# Antibody replacements against an ACT domain-containing protein

The starting design is an antibody Fv modeled against an ACT domain-containing protein from Flavobacteriaceae, possibly a single domain of it. All structures and binding effects here are computed, and none has been tested experimentally.

Target: MNEELSKVVVTLNNKKGIDGLLNTAERFGATQITNYEGIGGRPVFEFSIVAAKEDKFAAALKSEFVDVTAKK

Starting design: VH: EVQLVESGAEVKKPGASVKVSCKASGYTYKYFGIHWVRQAPGQRLEWMGWINFYFGNAKYSQKFQDRVTITRDTSASTAYMELSSLRSEDTAIYYCARPDNDYDDDDDDDDDELLTYWGQGTLVTVSS VL: QSALTQPASVSGSPGQSITISCTGTSSNIGNYDYVSWFQQHPGKAPKLMLYDVSKRPSGVSSRFSGSKSGNTASLTISGLQAEDEADYYCSSNTDDGRRVFGGGTKLTVL

Here is the predicted structure of the unmutated complex.
Amino acid sequence: MNEELSKVVVTLNNKKGIDGLLNTAERFGATQITNYEGIGGRPVFEFSIVAAKEDKFAAALKSEFVDVTAKK
Amino acid sequence: EVQLVESGAEVKKPGASVKVSCKASGYTYKYFGIHWVRQAPGQRLEWMGWINFYFGNAKYSQKFQDRVTITRDTSASTAYMELSSLRSEDTAIYYCARPDNDYDDDDDDDDDELLTYWGQGTLVTVSS
Amino acid sequence: QSALTQPASVSGSPGQSITISCTGTSSNIGNYDYVSWFQQHPGKAPKLMLYDVSKRPSGVSSRFSGSKSGNTASLTISGLQAEDEADYYCSSNTDDGRRVFGGGTKLTVL
Repeated sequence: MNEELSKVVVTLNNKKGIDGLLNTAERFGATQITNYEGIGGRPVFEFSIVAAKEDKFAAALKSEFVDVTAKK
Repeated sequence: EVQLVESGAEVKKPGASVKVSCKASGYTYKYFGIHWVRQAPGQRLEWMGWINFYFGNAKYSQKFQDRVTITRDTSASTAYMELSSLRSEDTAIYYCARPDNDYDDDDDDDDDELLTYWGQGTLVTVSS
Repeated sequence: QSALTQPASVSGSPGQSITISCTGTSSNIGNYDYVSWFQQHPGKAPKLMLYDVSKRPSGVSSRFSGSKSGNTASLTISGLQAEDEADYYCSSNTDDGRRVFGGGTKLTVL
């Protein structure tokens, strides 16, 4: 058991991006921890991911989604 | 035609629990949430919590998090709010409410945050 | 303490304009434009009157308008009518997924 986990918090501008976000998370092996409605009702998702994949996951989110915020 | 229909009034003794149901219909967006808001007689609205109906996870107000549990049954299209360890100050009307966030290809970015749809309210009376 | 502060009561005469204030913090009002206002008549569920500070849902009279300055949002009712007598609540949400309401304002039409 040598894998460490990181948390990535993702805020989408609107709900239209949810399906795409979940597909990208699956590609990187990110597991959804929770979700909620953030400021302005914007969807927020928290994912657990193997730490080694975190930077690639965050980069993919920024390249694939307009106006997304991914944060540790 | 979003409709939210709540269960009937309840009378409880201190220390008991109450579970209020909220049946949702007329929605097309699968990721919608249900909010729970209460109002004691002559008092302000208090947000108690929220559940994502699709994912089943909930978020609670800090005030209520130790006593409230919000759940849902997708096959019955129903959300539930259970409040435990009831006290006389828990006497209130309990509302469920839903944002107007049905998916549409039109310009609906401006409508994502509307608490437009409210249940009729459930009176819970806690008498000592 | 994320509560939104409203005056307990306001009053006006038919035909006048009145304003109800809602004061919060930068984290729930000042930095964002997502304030909603609800009207509630006795025995009824709240009704959404304004959202996103100043936008009206379909079917809400243009007599209801909203604005925001700094950490204070305002609901203005012009041409006051007897049926406007009700309780009014402001609401906003926080970035951690919670929602807050103001303490409510009782509007009396004299």

H: and L: mark the binder's heavy and light chains, each numbered sequentially; unprefixed residues belong to the target.

CDR-H1 lies against the target's helical Lys15, Ile18 and Asp19. CDR-H2 meets the strand around Asn35, and both H:His35 and H:Trp50 hydrogen-bond to Glu37. CDR-H3 reaches Lys16, Gly40 and Gly41, while the light chain gathers around Ile39. Each variant is compared with the parent sequence, the best design so far.

## Leucine in place of L:Tyr32

L:Tyr32 in CDR-L1 packs against Ile39. What does leucine here do to the interaction?

Result: It is predicted to loosen it. No reliable pose emerges, but leucine may lack the ring's broad surface for covering Ile39.

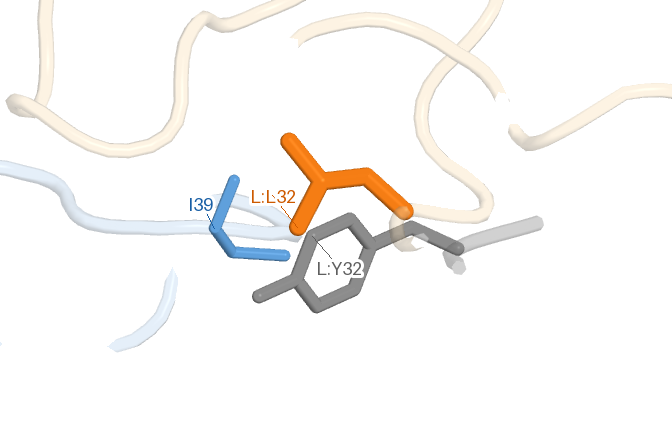
Leucine in place of L:Tyr32, overlaid on the earlier pose near Ile39, with the old side chain gray, the new one orange and target residues blue. The close-ups each come from a single predicted structure, whose polar contacts are dashed; the description keeps to bonds found in a majority of the models.

## Serine in place of H:Asn52

H:Asn52 in CDR-H2 rests against Asn35 and hydrogen-bonds to it. Is serine worth trying?

Result: Probably, yes; a gain in binding is predicted. Serine keeps the hydrogen bond, and H:Phe55 now reaches Ile18, perhaps because the smaller side chain lets the loop settle. The replacement is carried forward.

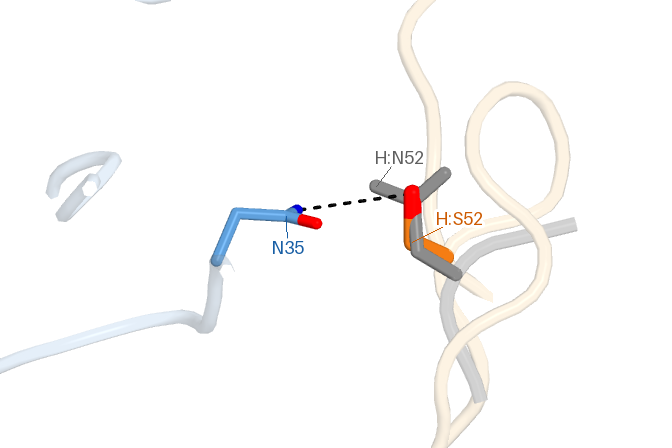
Serine in place of H:Asn52, beside Asn35.

## Glutamine in place of H:Phe55, serine in place of H:Asp110

H:Phe55 nestles among Ile18, Leu22, Gln32, Asn35 and Phe45, and H:Asp110 in CDR-H3 lies against Arg42. What does replacing both do to affinity?

Result: It lowers predicted affinity sharply, leaving no dependable pose. Polar glutamine probably suits this largely hydrophobic patch poorly, though serine also removes a charge near Arg42.

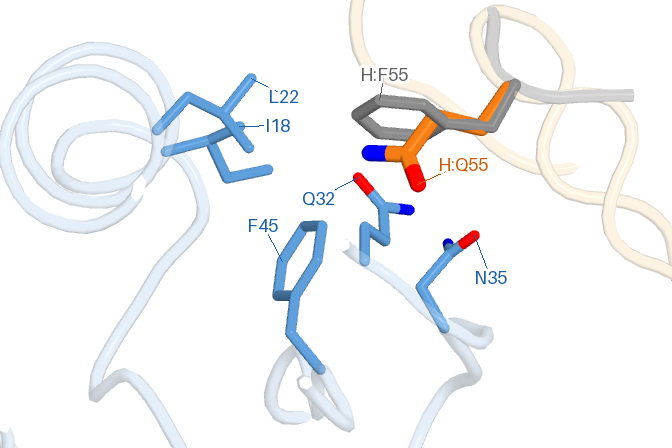
Glutamine in place of H:Phe55, overlaid on the earlier pose with Ile18, Leu22, Gln32, Asn35 and Phe45.

## Aspartate in place of H:Tyr31, serine in place of H:Asp110

H:Tyr31 in CDR-H1 covers Ile18 and Asp19, hydrogen-bonding to the latter, while H:Asp110 contacts Arg42. How does this variant compare with the parent sequence?

Result: It probably underperforms by a wide margin, and its placement is uncertain. Aspartate would lose the aromatic packing and could repel Asp19. Both this variant and the last carry the serine, however, so it could contribute to either loss.

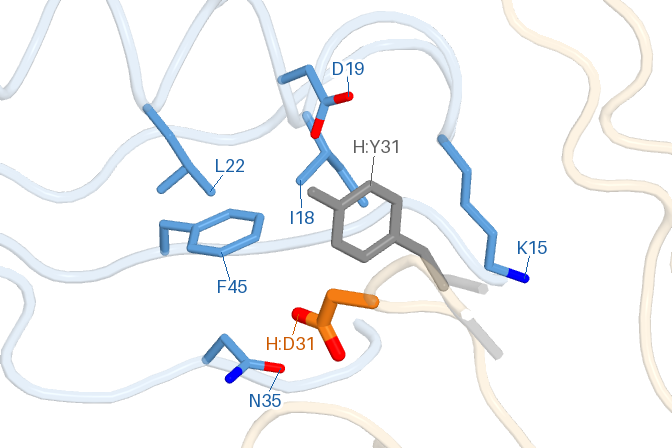
Aspartate in place of H:Tyr31, with Lys15, Ile18, Asp19, Leu22, Asn35 and Phe45.

## Asparagine in place of L:Gly97

L:Gly97 in CDR-L3 grazes Tyr36 and Glu37. Would asparagine make a stronger or weaker binder?

Result: Much weaker, by prediction, with no convincing pose. There may be no room for a side chain, or the loop may need glycine's backbone freedom.

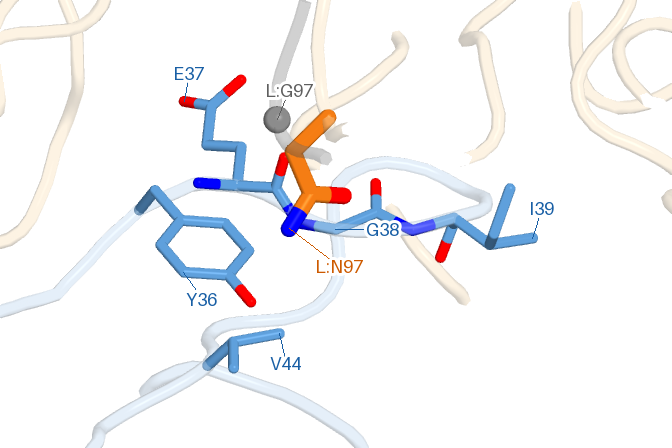
Asparagine in place of L:Gly97, overlaid on the earlier pose with Tyr36, Glu37, Gly38, Ile39 and Val44.

## Arginine in place of H:Pro99

H:Pro99, at the base of CDR-H3, only brushes Glu37. Does arginine bring about stronger binding?

Result: Yes, much stronger binding is predicted. Arginine packs against Glu37 and Gly41 and hydrogen-bonds to the Gly41 backbone, and L:Asn93 gains contact with Ile39. Its reach and positive charge plausibly suit the area around Glu37.

The gain comes despite lost hydrogen bonds from H:Ser52 to Asn35 and from the H:Asp104 backbone to Lys16, and lost packing of H:Phe55 on Ile18. Arginine joins the parent sequence.

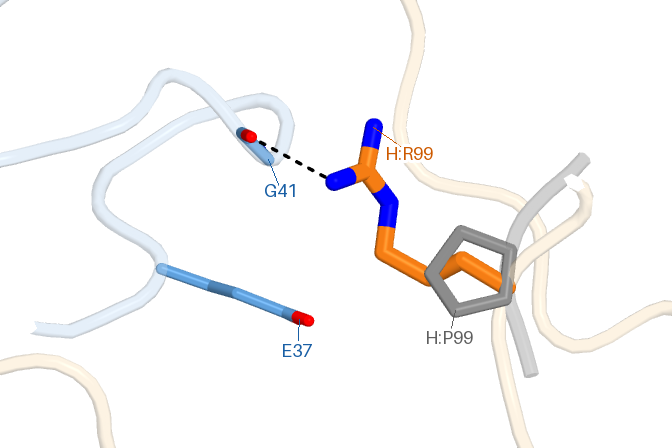
Arginine in place of H:Pro99, with Glu37 and Gly41.

## Glutamate in place of both H:Thr116 and L:Asp95

H:Thr116 in CDR-H3 has no lasting target contact, and L:Asp95 in CDR-L3 lies against Ile39. What does the pair do to the interaction?

Result: It is predicted to tighten it, and both replacements are kept. H:Glu116 makes no steady contact and L:Glu95 still touches Ile39, so the effect looks indirect and cannot be assigned to either.

Elsewhere, Lys15 gains a salt bridge with H:Asp100 and a hydrogen bond with the H:Tyr31 backbone. L:Asn93 trades Ile39 packing for a hydrogen bond to the Glu37 backbone, while H:Arg99 stops packing on Glu37 and Gly41.

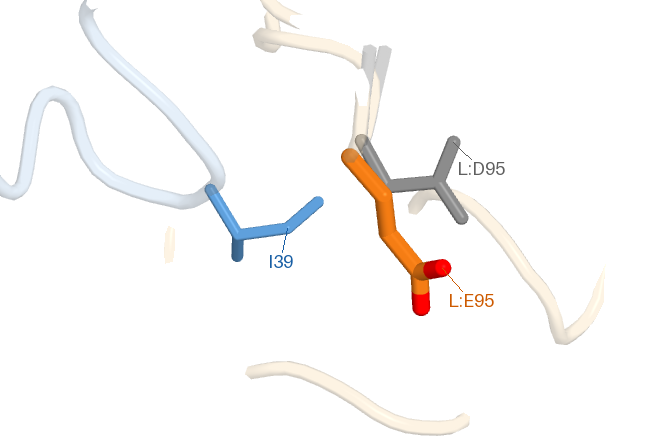
Glutamate in place of L:Asp95, beside Ile39.

## Aspartate in place of H:Asn101

H:Asn101 in CDR-H3 makes no consistent target contact. Is aspartate worthwhile?

Result: Not for binding; no change is expected, so the parent sequence stays. Aspartate hydrogen-bonds to the Lys15 backbone, but that may only repay the cost of displacing water.

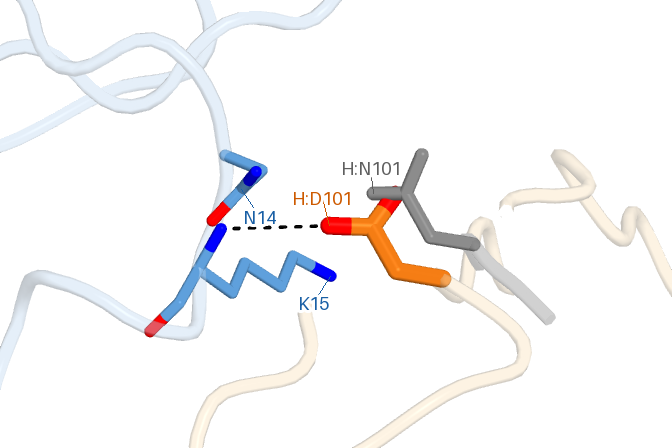
Aspartate in place of H:Asn101, with Asn14 and Lys15.

## Glutamate in place of H:Asp104, leucine in place of L:Asn93

H:Asp104 in CDR-H3 skims Lys16. L:Asn93 in CDR-L3 packs on Gly38 and hydrogen-bonds to the backbone of Glu37 and Gly38. What happens to affinity?

Result: Predicted affinity is about unchanged, and neither replacement is kept. Glutamate has no steady contact, and leucine only lightly touches Glu37 through Gly41. A new hydrogen bond from H:Tyr103 to the Lys15 backbone may offset those lost.

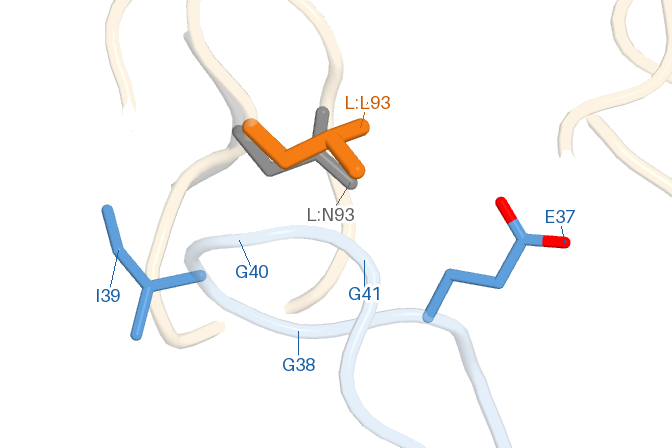
Leucine in place of L:Asn93, along Glu37 through Gly41.

## Tryptophan in place of H:Asp104, glutamine in place of L:Tyr34

H:Asp104 just reaches Lys16, while L:Tyr34 in CDR-L1 lies across Ile39, Gly40 and Arg42. How does this variant compare?

Result: It probably matches the parent sequence, which is retained. Tryptophan packs against Lys15 and Lys16. Glutamine keeps Ile39, loses Arg42 and hydrogen-bonds to the Gly40 backbone, and H:Ser52 regains its bond to Asn35. Gains and losses may cancel.

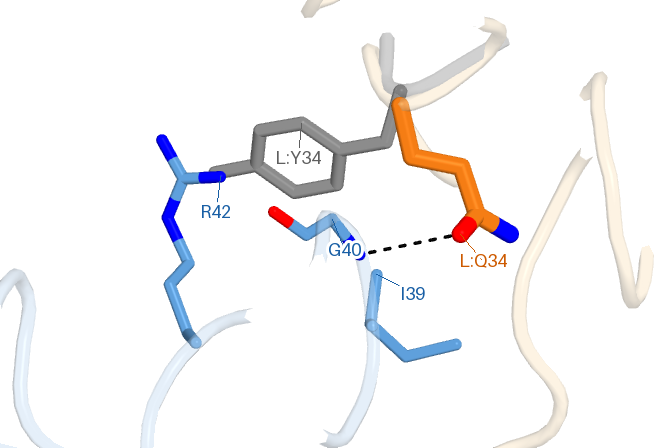
Glutamine in place of L:Tyr34, with Ile39, Gly40 and Arg42.

## Lysine in place of H:Gly33, asparagine in place of L:Gly97

H:Gly33 in CDR-H1 lightly touches Glu37, and L:Gly97 grazes both Tyr36 and Glu37. Is this binder stronger or weaker?

Result: Far weaker in the prediction, with no trustworthy pose. Crowding is plausible. The asparagine alone caused a large predicted loss earlier, so lysine's own effect is unknown.

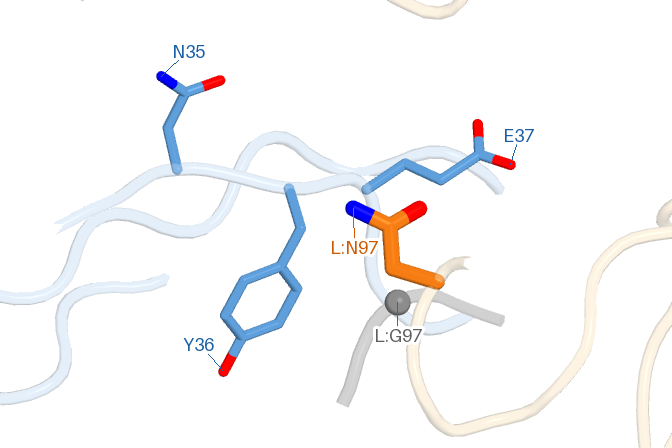
Asparagine in place of L:Gly97, with Asn35, Tyr36 and Glu37.

## Serine in place of H:Asn57

H:Asn57 in CDR-H2 hydrogen-bonds to Thr34 and Asn35, including the Asn35 backbone. Does serine strengthen binding?

Result: No; modeled binding matches the parent sequence, and asparagine stays. Serine preserves the Asn35 bonds, suggesting that the Thr34 bond is dispensable.

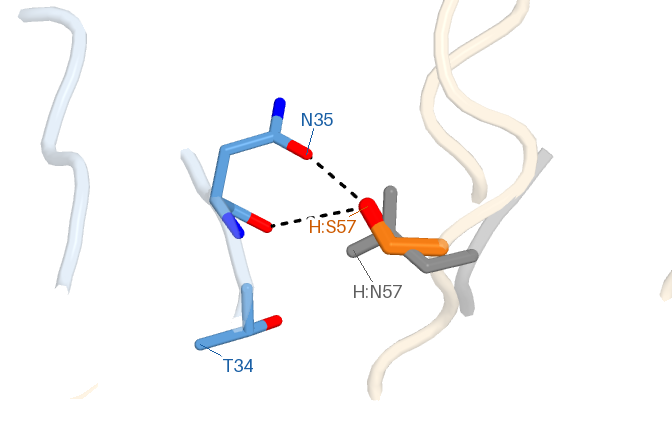
Serine in place of H:Asn57, with Thr34 and Asn35.

## Glycine in place of H:Asp102

H:Asp102 in CDR-H3 has no persistent target contact. What does glycine do to the interaction?

Result: Nothing notable; the predicted interaction holds, and glycine is not adopted. It brushes Lys16 while H:Tyr103 loses its packing there, suggesting this stretch contributes little.

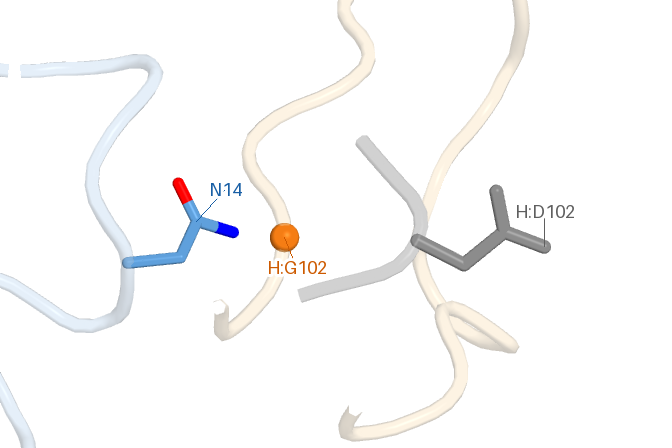
Glycine in place of H:Asp102, near Asn14, with the old binder overlaid on the new pose.

## Glycine in place of H:Asp100

H:Asp100 in CDR-H3 forms a salt bridge with Lys15. Is glycine worth trying?

Result: Not for binding; little change is expected, and aspartate remains. Glycine only grazes Lys15, so the salt bridge seems to add little, as is common for exposed charge pairs.

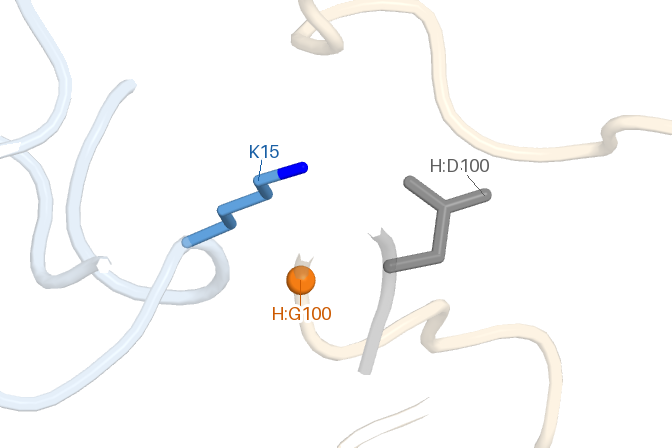
Glycine in place of H:Asp100, beside Lys15.

## Tyrosine in place of H:Asn57

H:Asn57 hydrogen-bonds to the strand at Thr34 and Asn35. What does tyrosine do to affinity?

Result: It lowers predicted affinity. The ring packs along Gln32, Ile33 and Thr34 but gives up the Asn35 bonds that serine kept, a likely reason for the loss. H:Lys30 also loses a salt bridge with Asp19. New contacts from H:Ser52 to Asn35 and from H:Tyr103 to Asn14 and Lys15 apparently do not compensate.

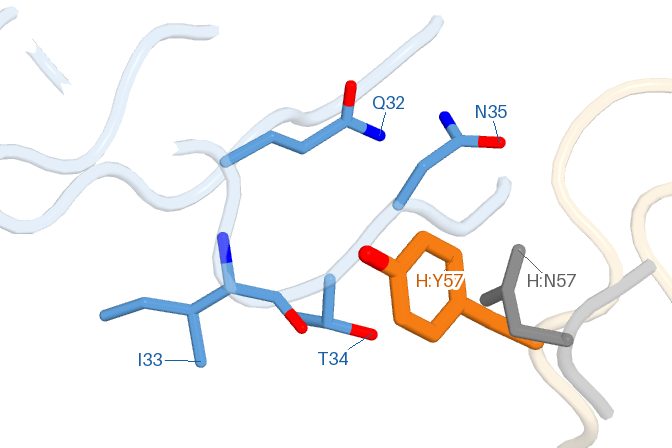
Tyrosine in place of H:Asn57, with Gln32, Ile33, Thr34 and Asn35.

## The final design

The best design carries H:Ser52, H:Arg99, H:Glu116 and L:Glu95. It is predicted to bind far better than the starting design, with moderate confidence in the modeled interface.

Final design: VH: EVQLVESGAEVKKPGASVKVSCKASGYTYKYFGIHWVRQAPGQRLEWMGWISFYFGNAKYSQKFQDRVTITRDTSASTAYMELSSLRSEDTAIYYCARRDNDYDDDDDDDDDELLEYWGQGTLVTVSS VL: QSALTQPASVSGSPGQSITISCTGTSSNIGNYDYVSWFQQHPGKAPKLMLYDVSKRPSGVSSRFSGSKSGNTASLTISGLQAEDEADYYCSSNTEDGRRVFGGGTKLTVL

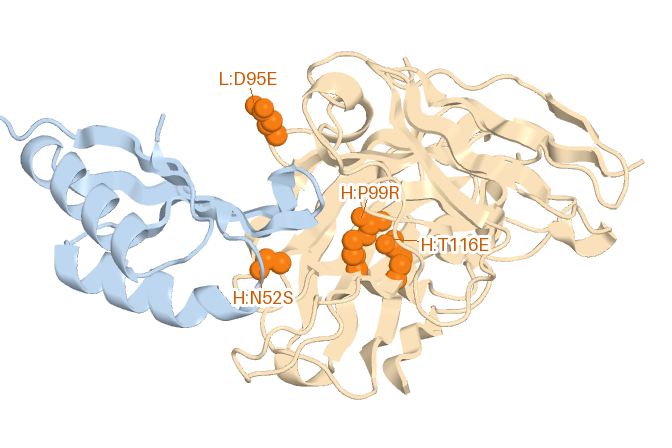
The whole final complex, with the target pale blue, the binder pale orange and side chains that differ from the start as orange spheres.

## What does this target want from a binder?

The predictions favor aromatic cover on hydrophobic patches: L:Tyr32 over Ile39 and, on evidence from paired replacements only, H:Phe55 by Leu22 and Phe45 and H:Tyr31 by Ile18 and Asp19.

Along the strand, they favor small polar side chains: serine at H:52, and asparagine or serine at H:57 to bond with Asn35. Near Glu37 they favor arginine at H:99, although its direct contacts fade in the final model. H:His35 and H:Trp50 hydrogen-bond to Glu37 in both the starting and final designs but are never varied. The glutamates at H:116 and L:95 are favored as a pair.

The predictions argue against asparagine at L:Gly97, a bulky ring at H:57 and stripping away the aromatic cover at L:32, H:31 or H:55. Adding or removing contacts with Lys15 and Lys16 through CDR-H3 appears to change little.